# Designing a nanobody against a DUF4242 domain-containing protein

How do you cover exposed hydrophobic side chains when charged ones lie all around them? That is the problem at this site on a DUF4242 domain-containing protein from Gammaproteobacteria. A helix bearing several glutamates and an arginine runs beside loops that mix valine, leucine and isoleucine with more acidic groups. All the complexes here are modelled, so the binding outcomes drawn from them are predictions rather than measurements.

Target sequence: MPMYVIEREVPGAHELTAEQLQEASRQSNAVRNELGSADLQWMHSYISEDKIYCVYIAKDTDIIQEHSRCLDIPISRVCRVGSVTNPTTGGA

Starting nanobody: EVQLVESGGGLVQPGGSLRLSCAASGFTFSNKYMSWVRQAPGKGLEWVAVISEDGGFIDYVDSVKGRFTISRDNAKKSLYLQMNSLRAEDTAVYYCARGPGVLLRRGLAFAVRGQGTLVTVSS

In silico complex, binder last:
């Protein structure tokens, strides 16, 4: 299945408490289970100042959009991942 | 069609109490975060309180903690806000909203909300 990076505009994201992030994660997992977690696998998310970047492995972008509709959290951008590189890719 | 209808607003003196209600239709109420948001005259939207789908997570803006209580009845598809010890700064139009969850406390433009009910706290 393809990998995707999703951007969400979340004003004040860096101010979210651990309890708030735990609850948001629970809600995301509950929706994924309802939609079929085999078709939408959440790898991790990066919480920046006013934006959240989510990394998924998913069958298509339609299930990603449906997940966001169920959460009532809009997506600002969906990017299909072509390649992943790290220092080892360059012979490190 | 999603519909949210707020009620229970009115004029009350400082220190008084009101109970706001919201009737929801057009979606599976028991699967959604619900919130109260408010807009004071000449001000932007302010998130007030949020409750998770089963009531297991509740949070409030600091200015209302200890005075306001959010609750829900999933069988009646209804959301409530009990407001005690009301202050003049609580004067606002109060909206029932589907979402935002904990992530969008400042991004209220994404919330589906009703038409609101006016609460005026004045002597």
């Amino acid at each position: 299945m393809p990998m995707y990076v999703i951007e969400r505009e979340v004003p004040g994201a860096h101010e979210l408490t651990a309890e708030q992030l735990q609850e948001a994660s629970r809600q995301s997992n509950a929706v994924r289970n309802e939609l079929g977690s085999a078709d939408l696998q959440w790898m991790h998310s990066y919480i920046s100042e006013d934006k959240i970047y989510c990394v998924y492995i998913a069958k298509d972008t339609d299930i990603i959009q449906e997940h966001s509709r169920c959460l009532d959290i809009p997506i600002s951008r969906v990017c299909r991942v072509g390649s992943v590189t790290n220092p080892t890719t360059g012979g490190a | 069609e999603v519909q949210l209808v707020e009620s229970g607003g009115g004029l009350v003196q400082p220190g008084g109490s009101l109970r706001l209600s919201c009737a929801a239709s057009g979606f599976t109420f028991s699967n959604k975060y619900m919130s109260w948001v408010r807009q004071a005259p000449g001000k932007g939207l302010e998130w007030v309180a949020v409750i998770s789908e089963d009531g297991g997570f509740i949070d409030y803006v600091d200015s209302v903690k200890g005075r306001f209580t959010i609750s829900r009845d999933n069988a009646k598809k209804s959301l409530y806000l009990q407001m005690n010890s009301l202050r003049a700064e609580d004067t606002a139009v109060y909206y029932c909203a589907r979402g935002p969850g904990v992530l969008l406390r400042r991004g209220l433009a994404f919330a589906v909300r009703g038409q609101g009910t006016l609460v005026t706290v004045s002597s």

Numbering is sequential along each chain and does not follow an antibody scheme. Target residues are labelled as such, and all others belong to the nanobody. Each mutant is made from, and compared with, the best design so far, which I call the working design.

## The CDRs across the helix and loops

Our model estimates that K32Y with R105P diminishes binding. In the starting design, K32 in CDR1 forms a salt bridge with target D72 and a hydrogen bond to the backbone of target C70, while R105 in CDR3 only grazes target Q20. The mutant cannot be placed reliably. Tyrosine gives up the charge and proline restricts the backbone, so either could be responsible.

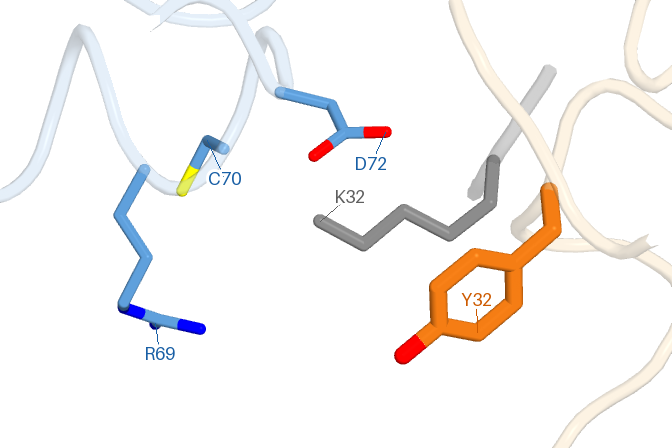
K32Y near target R69, C70 and D72, with the old side chain in gray, the new one in orange and target residues in blue. The close-ups each come from a single predicted structure, whose polar contacts are dashed; the text follows the consensus of the predictions, so the two can differ.

The E53W/F110L mutant's engagement with the target likely intensifies. E53 in CDR2 pairs with target R26 but sits close to the like charge of target E23. Tryptophan removes that conflict and lies against target R26, Q27 and A30, while S52 and D54 take up polar contacts with the arginine. K32 loses its hydrogen bond and salt bridge. Position 110 makes no steady contact before or after, which points to W53 without isolating it. Both mutations enter the working design.

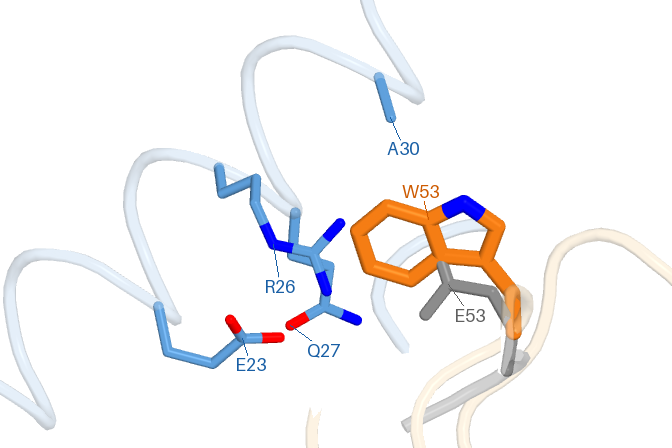
E53W beside target E23, R26, Q27 and A30.

With Y33F, binding to the target drops, per the model. Y33 in CDR1 rests against target E23 and Q27 and hydrogen bonds to that glutamate. Without the hydroxyl, the ring contacts target Q27 and V31, and the pose shifts. New contacts form elsewhere, but S52 and W53 both let go of target R26. The hydroxyl probably helps hold the nanobody in register on the helix, and Y33 stays.

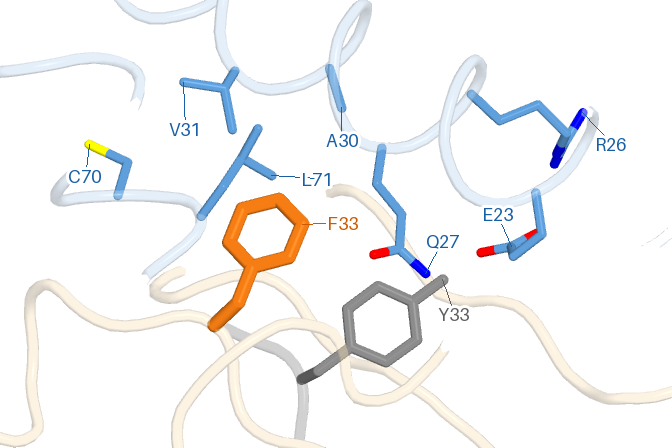
Y33F with nearby target residues, including E23, R26, Q27 and V31.

The S52G mutant is predicted to perform worse than the working design. S52 in CDR2 hydrogen bonds to target R26, whereas glycine has no lasting contact. R106 gains contacts with target E15, but these apparently do not make up for the missing hydroxyl or a more flexible CDR2.

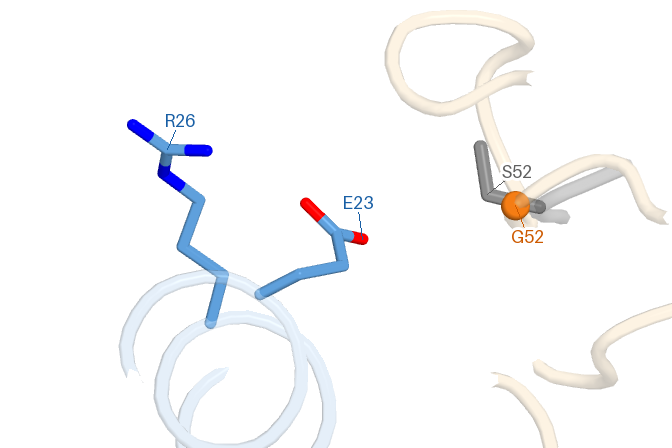
S52G beside target E23 and R26.

Our model estimates that K32L greatly diminishes binding. At this stage K32 simply leans on target C70, a job that leucine might seem able to do, yet the mutant has no dependable pose. That contact alone does not explain so large a loss. A positive charge near target D72 may matter even without a steady salt bridge.

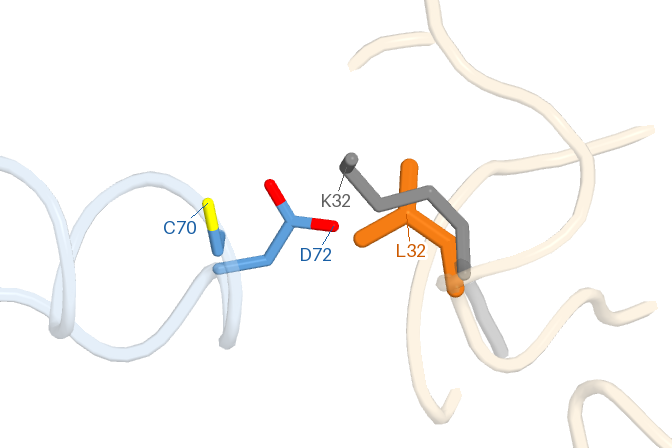
K32L near target C70 and D72, with the mutant laid onto the earlier design's pose.

The F57H/G99N mutant's engagement likely fades sharply. F57 in CDR2 lies against target E23, and G99 in CDR3 just brushes target L71 and D72. The model cannot settle on a placement for the mutant. Histidine offers a smaller, more polar ring, and asparagine may not fit where glycine does, but the two effects cannot be separated.

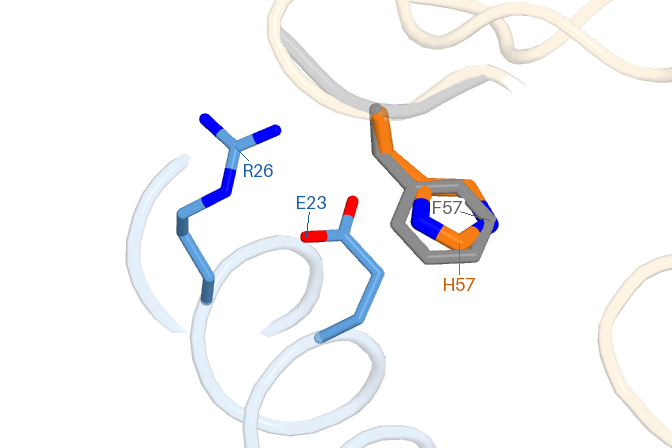
F57H near target E23 and R26, with the mutant overlaid on the earlier design's pose.

## The edges of the site

With N31K, binding rises, per the model. N31 in CDR1 already touches and hydrogen bonds to target E34. Lysine keeps the packing and forms a salt bridge, a natural match for an acidic side chain. Next door, K32 regains its bonds to the target C70 backbone and target D72, so the benefit may extend beyond position 31. The working design now carries K31.

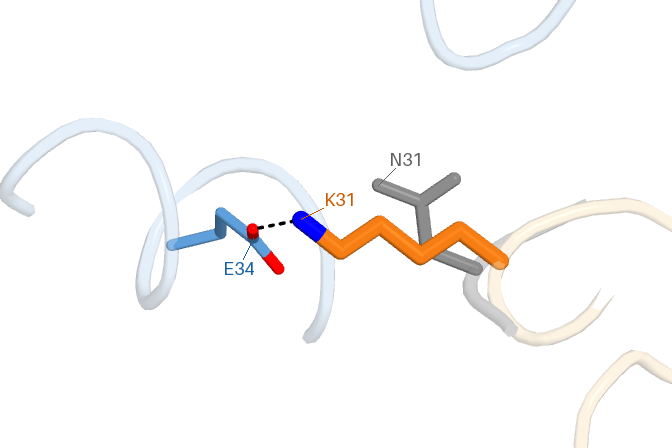
N31K beside target E34.

The R106L/G107I mutant is predicted to outperform the working design. R106 in CDR3 touches target V10 and L16, hydrogen bonds to the target G12 backbone and pairs with target E15, while G107 has no steady contact. Afterwards, L106 rests on target L16 and I107 on target V10. Nearby, P100 settles against target D72 and I73, and L110 against target P74, as L108 and A111 lose contacts. Nonpolar packing seems to repay the lost polar bonds, though neither mutation can be credited alone. Both are carried forward.

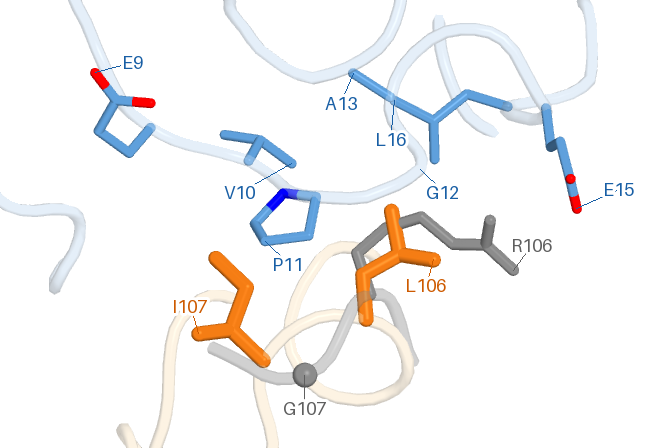
R106L and G107I with target residues including V10, G12, E15 and L16.

## CDR2 and CDR3 along the helix and beside it

Our model estimates that S52G with F57L severely diminishes binding. The pair removes the hydrogen bond to target R26 and the aromatic ring lying across target E19 and E23, and no trustworthy pose emerges. S52G is already unfavorable alone in an earlier design. Losing the ring may add to the damage, but F57L is not tested by itself.

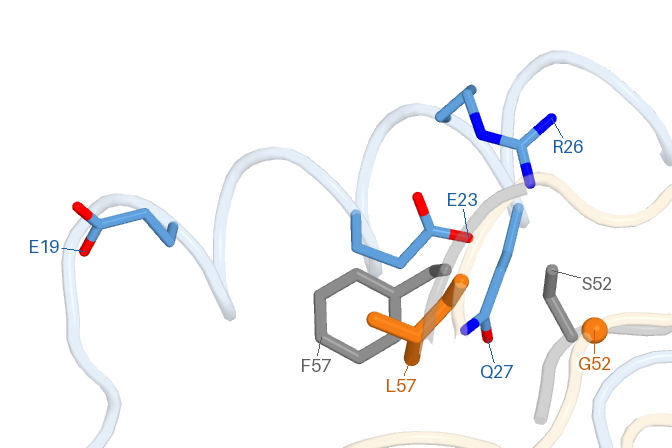
F57L and S52G beside target E19, E23, R26 and Q27.

The V102W/L110N mutant's engagement likely falls a long way. V102 in CDR3 fits against target Q20, E23 and A24. Tryptophan keeps the latter two, reaches target I73 and hydrogen bonds to target Q27, while N110 barely reaches target P74, where leucine packs. The new contacts do not account for the result. The indole may be too bulky, or the loss of L110 may be costly.

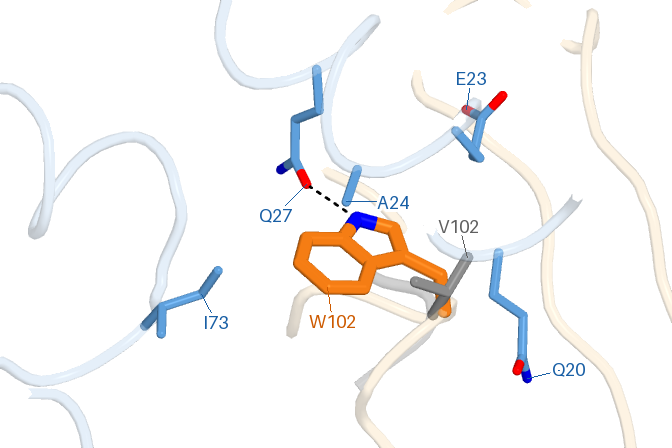
V102W among target Q20, E23, A24, Q27 and I73.

With V102I and L103H, binding drops steeply, per the model. V102 sits on the helix, and L103 lies among target V10, L16 and I73. The mutant's placement is too uncertain to read contacts from. A polar histidine in that hydrophobic cluster is a plausible cause, although the extra carbon at position 102 could also crowd the helix.

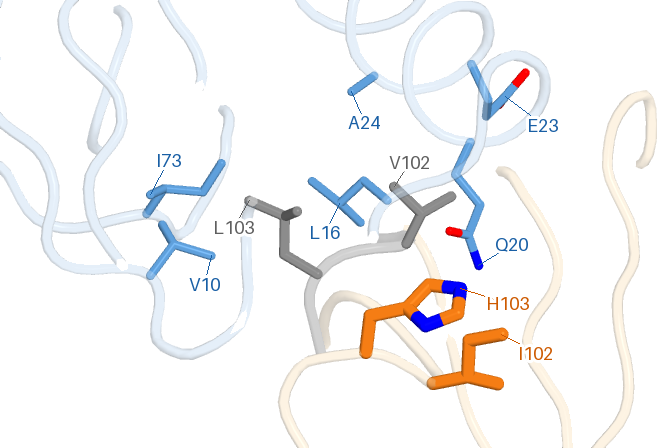
L103H and V102I near target V10, L16, Q20, E23, A24 and I73, with the mutant laid onto the earlier design's pose.

The W53Q mutant is expected to perform worse than the working design. Glutamine makes no stable contact where tryptophan covers target R26, Q27 and A30. S52 and D54 also lose their bonds to target R26, and L103 leaves target V10. This single mutation supports a role for W53 itself, probably both as a broad packing surface and as a brace for the target's arginine.

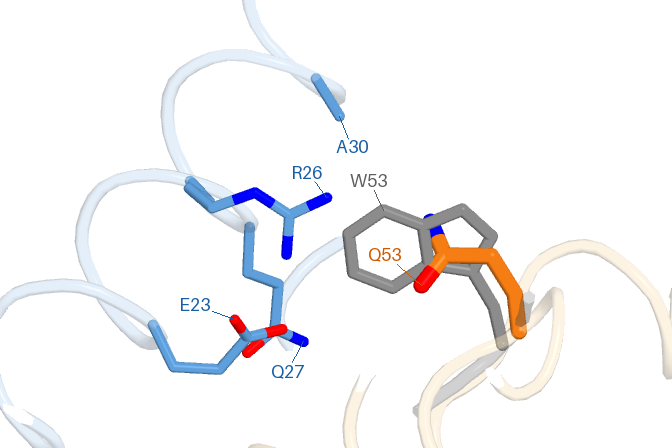
W53Q beside target E23, R26, Q27 and A30.

## Charged partners and neighboring loops

Our model estimates that R98K leaves binding about the same. At the base of CDR3, either side chain forms a salt bridge with target D72, which suggests that a positive group serves here whatever its exact shape. The working design keeps R98.

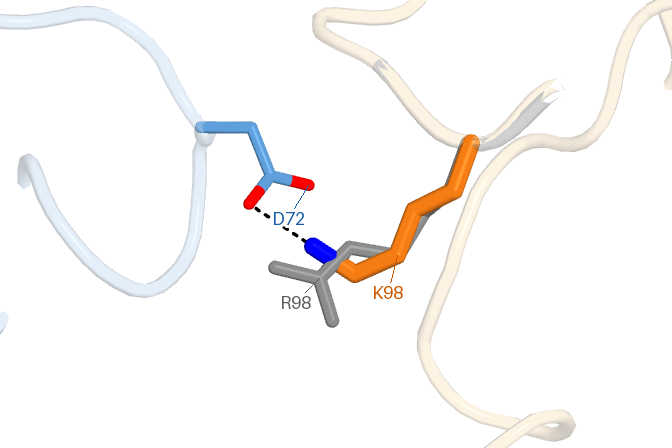
R98K beside target D72.

The K31N/W53E mutant's engagement likely fades. Both positions return to their starting residues. N31 trades the salt bridge with target E34 for a hydrogen bond. E53 pairs with target R26, as does Y33 through a new hydrogen bond, but the tryptophan packing disappears along with the S52 and D54 bonds to that arginine. This agrees with the single mutants favoring K31 and W53.

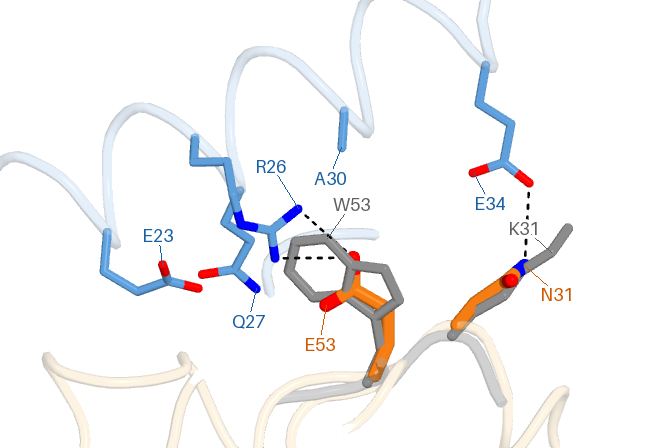
W53E and K31N with target E23, R26, Q27, A30 and E34.

With P100N, modelled binding drops. P100 in CDR3 nestles against target D72 and I73. Asparagine still touches the isoleucine and adds a hydrogen bond to the target L71 backbone, but L103 loses contact with target V10. Proline's rigidity may hold CDR3 in a shape that is worth more than the new bond.

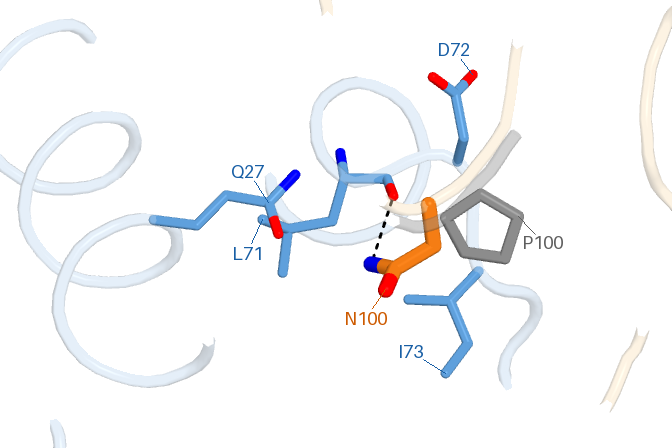
P100N near target Q27, L71, D72 and I73.

The Y33V/L106F mutant is predicted to fare worse than the working design. F106 spreads over target P11, G12, E15 and L16, where leucine touches only the last. V33, however, keeps only target Q27, losing both packing and the hydrogen bond at target E23. Given the Y33F result, position 33 is the likelier cause, and the value of F106 alone remains unknown.

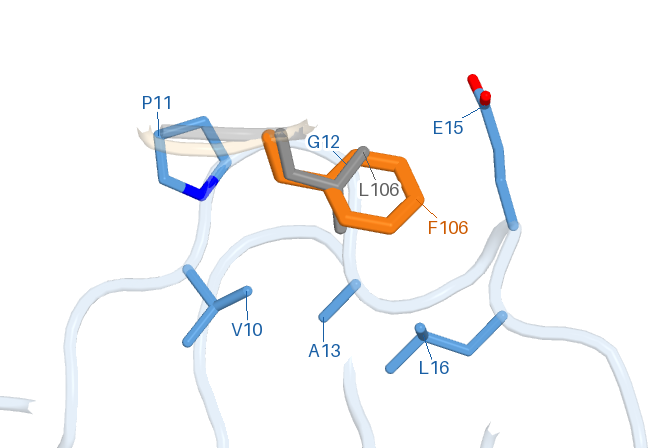
L106F with target residues including P11, G12, E15 and L16.

Our model estimates that K31E with D59N greatly diminishes binding. The salt bridge from K31 to target E34 is gone, and the nanobody adopts a different pose in which E31 only skims target E15. In CDR2, position 59 goes from a glancing contact with target Q20 to no steady contact. Repulsion between E31 and target E34 is a reasonable inference, though D59N may contribute.

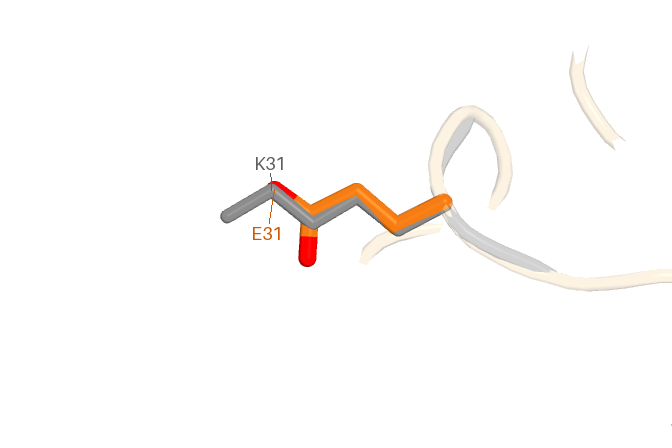
K31E with the old binder laid onto the new pose and no target residue close enough to be drawn.

## The whole interface

The best design overall carries N31K, E53W, R106L, G107I and F110L. It is predicted to bind far better than the starting nanobody, and its interface is modelled with confidence.

Final sequence: EVQLVESGGGLVQPGGSLRLSCAASGFTFSKKYMSWVRQAPGKGLEWVAVISWDGGFIDYVDSVKGRFTISRDNAKKSLYLQMNSLRAEDTAVYYCARGPGVLLRLILALAVRGQGTLVTVSS

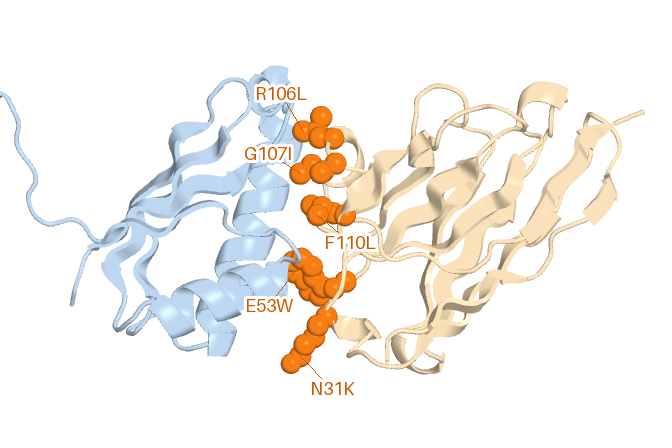
The final complex, with the target in pale blue, the binder in pale orange and side chains that differ from the start as orange spheres.

The predictions favor positive side chains opposite the target's E34 and D72: K31 for the first, and K32 plus arginine or lysine at position 98 for the second. Along the helix they favor aromatic packing with polar support. Y33 offers its hydroxyl to target E23, F57 covers target E19 and E23, and W53 lies over target R26, Q27 and A30 while S52 and D54 bond to the arginine.

Elsewhere in CDR3, they favor nonpolar side chains of moderate size. V102 fits against the helix, L103, L106 and I107 share the patch formed by target V10, L16 and I73, and P100 and L110 meet the target loop from D72 to P74.

The clearest things to avoid, judging by single mutants, are removing the hydroxyl at 33 or 52, the charge at 32, the indole at 53 or the proline at 100. Paired mutations also caution against an acid at 31, extra bulk at 102, replacing F57, and polar residues at 103 or 110. A new hydrogen bond or a wider footprint is no guarantee of better predicted binding when it comes at the expense of these contacts.